The starting design is an 83-residue minibinder set against a largely hydrophobic helical surface of a bacterial DUF962 domain-containing protein. Every structure and binding outcome described here is computed, not measured.

Target sequence: MKATTSRAFRQKHINTYSYADFDNFEDYFLYLHLNQDVLRMHFFGSFVSIPLLPWALWMSCYQHQFWPLVLYLGLYYGCGFSSHFLCDGRVSKTTPDYGPSYFYVINLNFRILAGKMKEYERNYFEKYPHTLWVYDKNLEPPAGVIGGGR

Starting sequence: DDEELDEIDNLSDEELDEAIQSYIDDDDDDDDDDDLAFLKFSFIVSIAMIDFLAKNAGYPPSLVRFFKIVILRLAIIGKRGLQ

Computed backbone of the complex, before any changes:
Amino acid sequence: MKATTSRAFRQKHINTYSYADFDNFEDYFLYLHLNQDVLRMHFFGSFVSIPLLPWALWMSCYQHQFWPLVLYLGLYYGCGFSSHFLCDGRVSKTTPDYGPSYFYVINLNFRILAGKMKEYERNYFEKYPHTLWVYDKNLEPPAGVIGGGR
Amino acid sequence: DDEELDEIDNLSDEELDEAIQSYIDDDDDDDDDDDLAFLKFSFIVSIAMIDFLAKNAGYPPSLVRFFKIVILRLAIIGKRGLQ
């Protein structure tokens, strides 16, 4: 039975481990983005929004109109939140540091573009090999996670 | 290799648009790799966004050229890194 519950499984994996299960926020943040569909949606939102940013900043700073900035932030964060909703089941549950998340997404995107993402994930899995099943859809979840209803 | 990236800065607007279209039309490298396919899709949408901003946000031709160069450079770097 290959990943027959793959969508439902991915939709529930975000709740299997909490922030307290990781050494720091960076490791927890990578855990939350191990799902490749989630990661790709974040990349899409970030990459497509690049040309929009100067317009958003110019309108906000010099024209005192903030709606282009809301559009920029909506695209950037909307793609990310939507990916978690569609792939992880709900809008990503609580991180204590939503502000740093903007920059951590930039870090992930930079590693993707530099071809360093697989090395980054490999170093992560050396510390947290028990989470590999979240990344590799061919692996069965641990017995306590079957069904992922938690 | 940086010769390809350096040459981009010297392209005419027509040559830049041709380089962009050539990248879009290159199917051989992307068919079997989901990451490369998604990079190309993101690139295509980004070019469409630049054209939209030129028409509707009043981006001057120099800014349009700047973003086309930036996006093309990032796509080339990303393709190298994903291969």

Binder helix 3 supplies most of the interface. At one end, its D35 forms a salt bridge with target R40. Binder F38, L39, F41, S42, V45 and S46 then cover target F43, F44, F47 and V48, while binder M49, I50, L53, A57 and the loop residue Y59 continue over target P51, L52 and W55. From helix 4, binder F67, I71 and L74 meet target F47, I50, P51 and P54. This sequence is the first working design.

The first design combines F38E and F67Y, and is probably a far weaker binder than the working design. Binder F38 originally rests on target R40 and F44, and binder F67 on target I50, P51 and P54. The variant cannot be placed reliably. A carboxylate and a hydroxyl may both be costly to bury on this surface, but their effects are not separated.

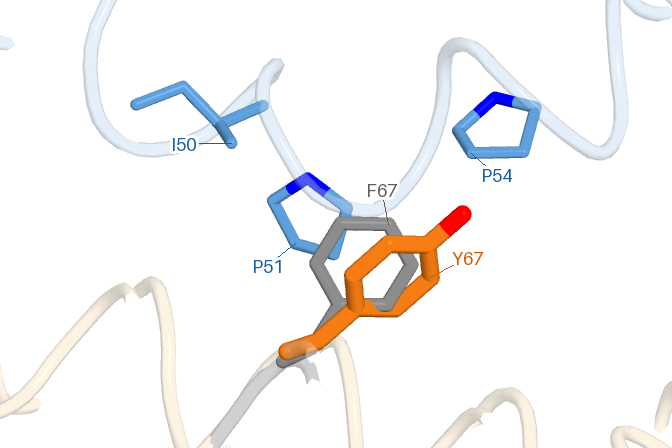
F67Y, laid onto the earlier design's pose, with the old side chain in gray, the new one in orange and target I50, P51 and P54 in blue. Dashes in these pictures mark polar contacts in a single prediction; the description keeps to bonds found in a majority of the models.

For A57F, the binding outlook is likely negative. The small binder alanine lies against target W55, and with phenylalanine in its place the model finds no dependable binding arrangement. Although aromatic rings can stack favorably, the end of helix 3 may leave too little room for one.

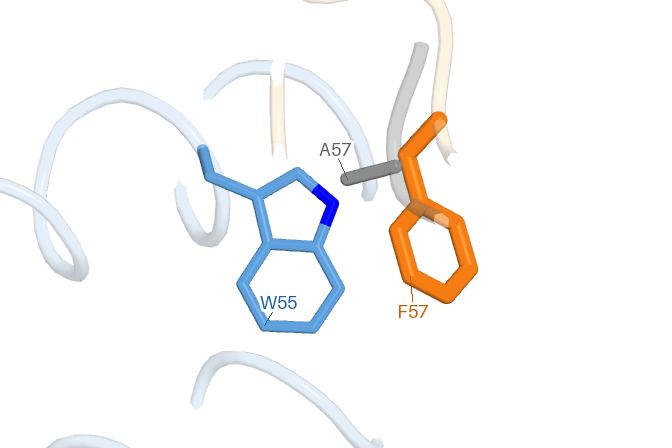
A57F beside target W55.

Adding V45F and V70L to the binder should make binding much tighter. Binder F45 keeps the valine's partners, target F44 and V48, but offers them a broader, aromatic surface. Binder L70 just reaches target I50, where valine makes no consistent contact. Fuller hydrophobic packing is a plausible explanation, although neither mutation can be credited alone. Both enter the working design.

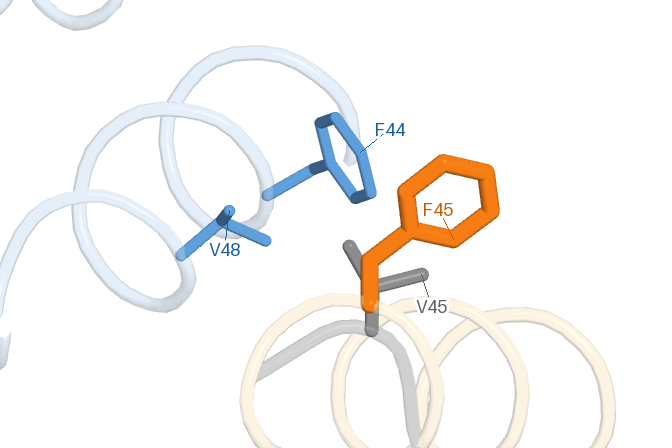
V45F with target F44 and V48.

Taken together, F41K and Y59N appear in the prediction to disfavor binding strongly. In the working design, binder F41 lies on target F44, while binder Y59 rests against target W55 and hydrogen-bonds to the backbone of P51 and W55. The variant has no trustworthy placement. Each mutation removes a ring from an aromatic pairing, which a charged or small polar group is unlikely to replace.

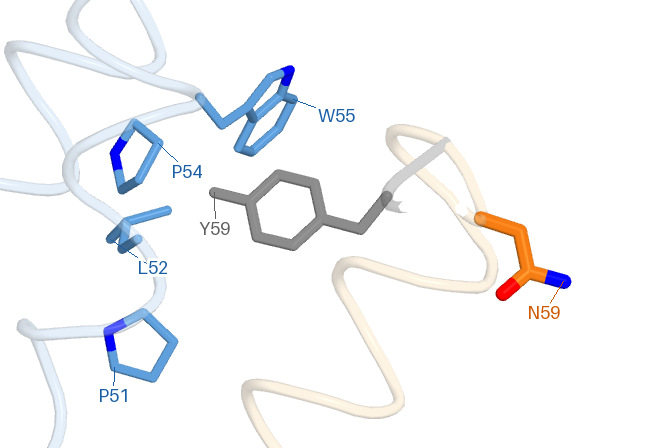
Y59N, superimposed on the earlier design's pose, with target P51, L52, P54 and W55.

Against the working design, the variant with S46N and F52Y is probably much the weaker binder. Binder S46 sits on target F47 and hydrogen-bonds to its backbone, whereas binder F52 only grazes target W55. The new contacts are unknown because the modelled complex is uncertain. Asparagine may be too large for the serine's close fit, though the tyrosine could also contribute.

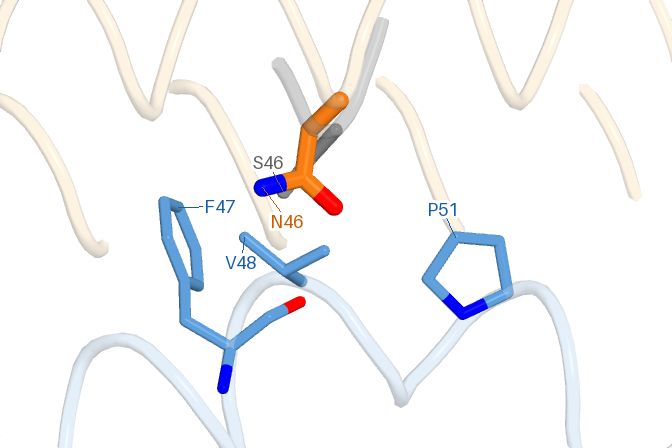
S46N near target F47, V48 and P51.

The binding outlook for F67V is likely positive. Valine retains the binder's contacts with target P51 and P54 and gives up target I50. Elsewhere, binder L39 and F43 gain target F47, and binder A57 gains a backbone hydrogen bond to target W55. Binder L53 leaves target P51 and L52, and binder Y59 loses its bond to the W55 backbone. The smaller side chain may let the helices settle more favorably. F67V is carried forward.

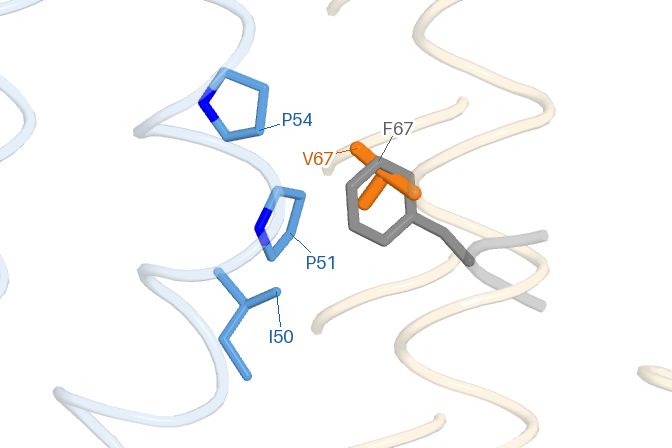
F67V with target I50, P51 and P54.

Introducing G81Y should make binding much weaker. Binder G81 lightly brushes target L113, A114 and G115, and the tyrosine packs against A114. Binder S42 and L53 gain contacts, but the hydrogen bond from binder A57 disappears, as does the packing of binder Y59 on target P51 and binder P60 on target W58. Bulk at this end of helix 4 may tilt the binder and loosen the distant loop.

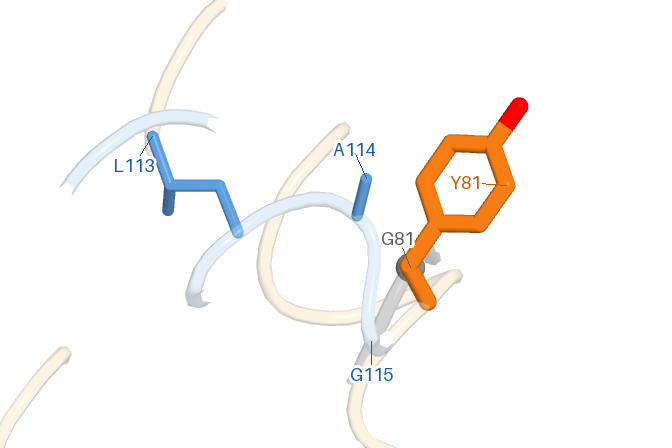
G81Y next to target L113, A114 and G115.

As a pair, S42T and L53I appear to favor binding in the model. Binder S42 contacts only target F47, while threonine, with its added methyl group, also reaches target F43 and F44. Binder I53 stays on target W55, as leucine does. The backbone hydrogen bond to W55 passes from binder A57 to G58; A57 also stops packing there, and binder L39 leaves target F47. Better filling of the phenylalanine cluster may explain the gain, but the isoleucine could matter too. The working design takes both mutations.

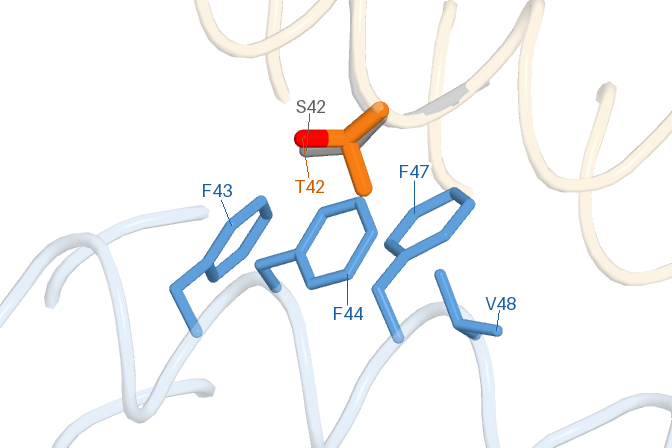
S42T among target F43, F44, F47 and V48.

The design carrying I53L and G78T probably binds far more weakly than the working design. The restored binder leucine touches target P51 and L52 as well as W55, and binder T78 presses on target L113, which glycine scarcely reaches. Binder A57 and Y59 gain interactions with W55, but binder G58 loses its hydrogen bond, binder M49 leaves target V48, and binder P60 leaves target W58. The local gains seem to come at the expense of the overall fit.

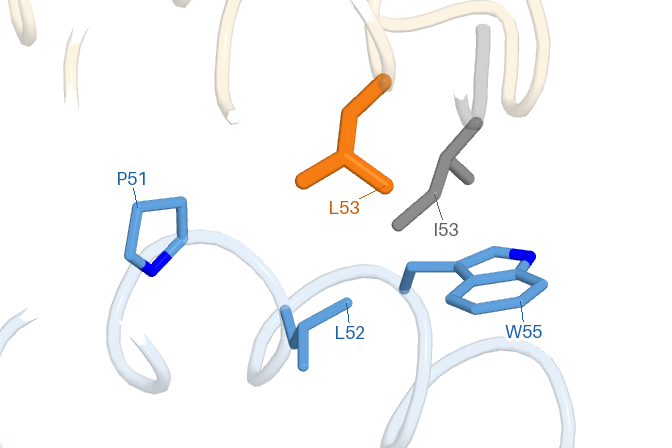
I53L with target P51, L52 and W55.

For F38W with I53M, the predicted outlook is strongly negative. Binder W38 keeps target R40 and F44, trades target F43 for M41, and adds a hydrogen bond to the R40 backbone. Binder M53 extends from target W55 to L52. The surrounding changes repeat those of the preceding design, including the losses at binder M49, G58 and P60. Replacement of I53 is therefore a plausible common cause, although neither design isolates it.

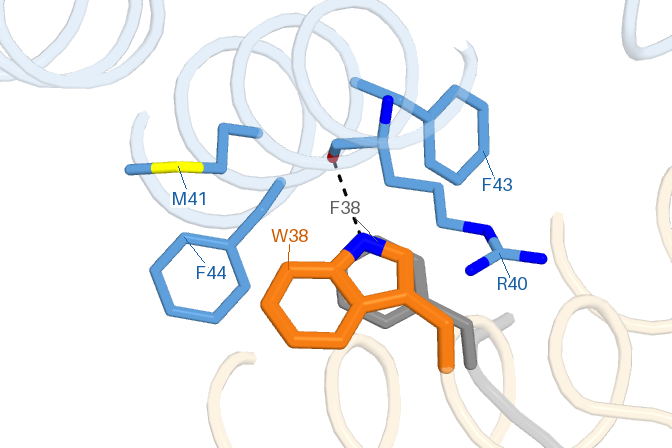
F38W with target R40, M41, F43 and F44.

Adding M49L and G78I should weaken binding. Binder M49 spans target V48, P51 and L52, whereas the shorter, branched leucine retains only L52. Binder I78 replaces a marginal contact with target L113 by packing against target F43, F47 and L113. The loss of methionine's reach, crowding at position 78, or both could be responsible.

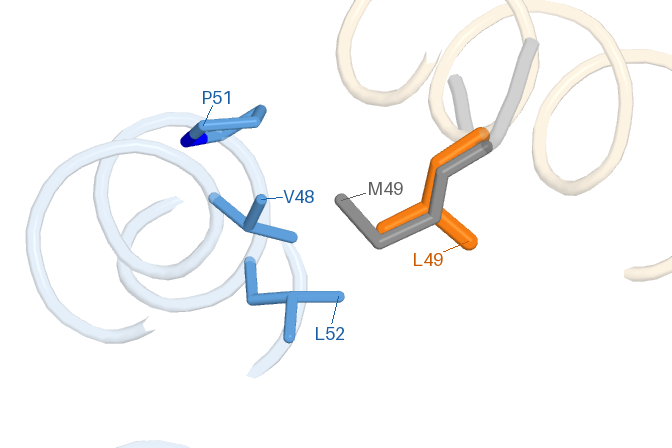
M49L against target V48, P51 and L52.

Together, T42D and V67I appear to disfavor predicted binding by a wide margin. Binder D42 keeps target F44 and F47 but loses target F43, and binder I67 keeps target P51 but loses P54. Binder I53 also slides from target W55 to P51 and L52, and the binder's G58 hydrogen bond breaks. Burying a negative charge among phenylalanines is probably costly, and the larger residue at position 67 may add to the displacement.

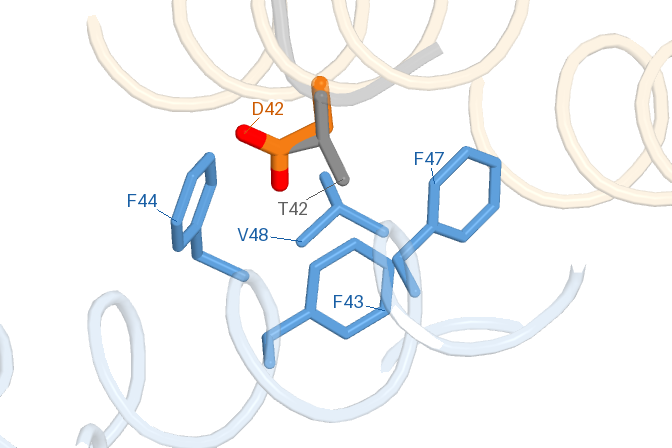
T42D among target F43, F44, F47 and V48.

Relative to the working design, the variant with T42F and I53F is probably a much weaker binder. Binder T42 normally fits among target F43, F44 and F47, and binder I53 lies on target W55. With phenylalanine at both positions, no convincing complex emerges. The rings suit these aromatic neighbors chemically, so excess size is the more likely problem.

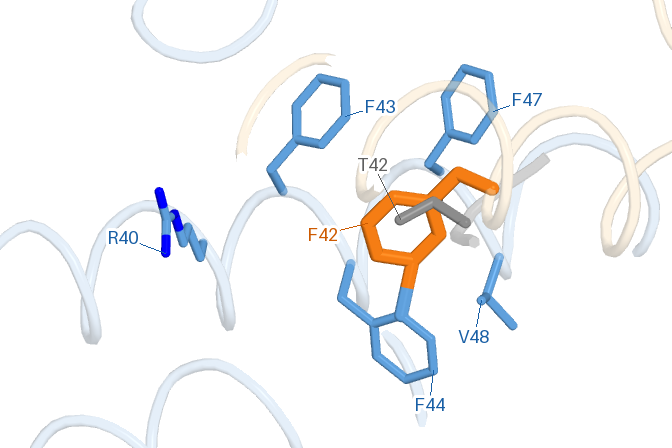
T42F with target R40, F43, F44, F47 and V48.

The binding outlook for V67M is likely very negative. Methionine keeps the binder's contacts with target P51 and P54 and adds I50, reproducing the partners of the original phenylalanine. Binder D35 and I53 gain interactions, but binder F45 leaves target V48, binder P60 leaves target W58, and the G58 hydrogen bond is lost. Together with F67V, this suggests that a compact residue here seats the binder better than one long enough to reach I50.

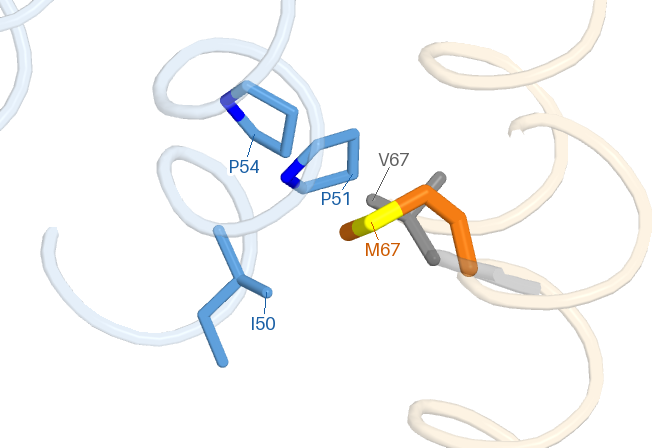
V67M with target I50, P51 and P54.

Placing G78L in the binder should make binding weaker. Where glycine only skims target L113, leucine contacts target F43, F47 and L113, while binder L74 loses its hold on F47. The new side chain may thus displace existing packing. This single mutation supports the inference that the threonine and isoleucine tried at position 78 are also unhelpful.

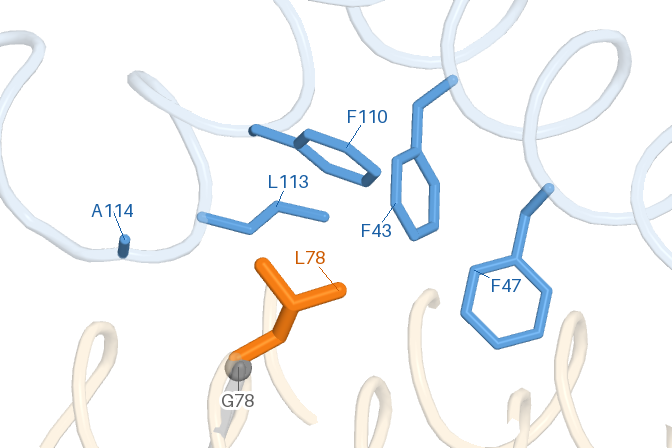
G78L with target F43, F47, F110, L113 and A114.

In combination, S46A and I53Y appear to disfavor modelled binding strongly. Binder A46 keeps the serine's contact with target F47 and adds V48, and binder Y53 keeps target W55 and adds L52. Binder A57 returns to W55, but binder M49 loses target P51 and binder G58 loses its hydrogen bond. The bulky tyrosine may disturb the neighboring loop, although removal of the serine hydroxyl cannot be excluded as a cause.

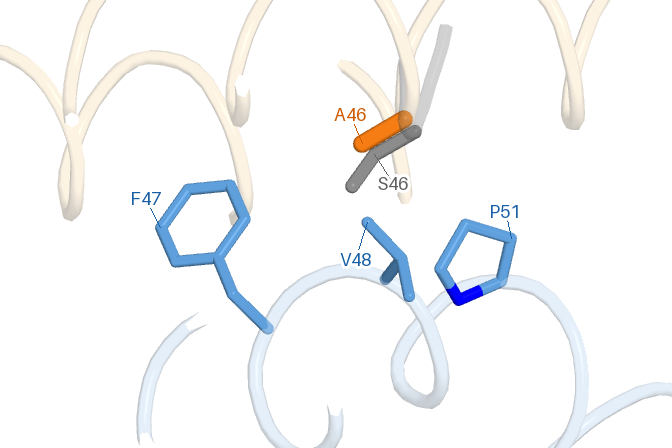
S46A near target F47, V48 and P51.

The best design overall carries S42T, V45F, L53I, F67V and V70L. It is predicted to bind far better than the starting design, and its interface is modelled with confidence.

Final sequence: DDEELDEIDNLSDEELDEAIQSYIDDDDDDDDDDDLAFLKFTFIFSIAMIDFIAKNAGYPPSLVRFVKILILRLAIIGKRGLQ

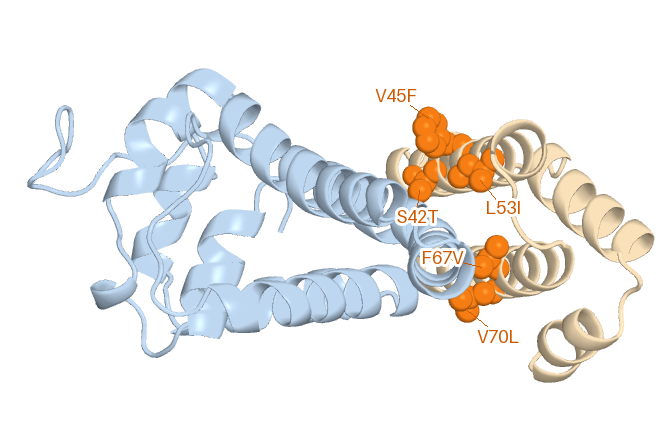
The final complex, with the target in pale blue, the binder in pale orange and the side chains that differ from the start as orange spheres.

For this target, the predictions favor a continuous hydrophobic face with side chains sized to each site. Aromatic binder residues F38, F41 and F45 surround target F44, while small, uncharged T42 and S46 lie close against target F47. Binder M49 provides flexible reach across target V48, P51 and L52, and β-branched I53 meets target W55. On helix 4, compact V67 is preferred against target P51 and P54, with aliphatic L70, I71 and L74 covering target I50 and F47. The salt bridge from binder D35 to target R40 holds one end of the interface. At the other, binder G58 and Y59 hydrogen-bond to target W55 and P51, and binder P60 and L63 rest on target W58.

The predictions argue against bulky residues at binder positions 57, 67, 78 and 81, each on the evidence of a single mutation. Less directly, paired mutations argue against charge at binder positions 38, 41 and 42, asparagine at 46 or 59, and replacement of M49 or I53. Added local contact often accompanies weaker predicted binding, so the favored side chains are those that fill the available space while leaving the binder's loop seated on target W55 and W58.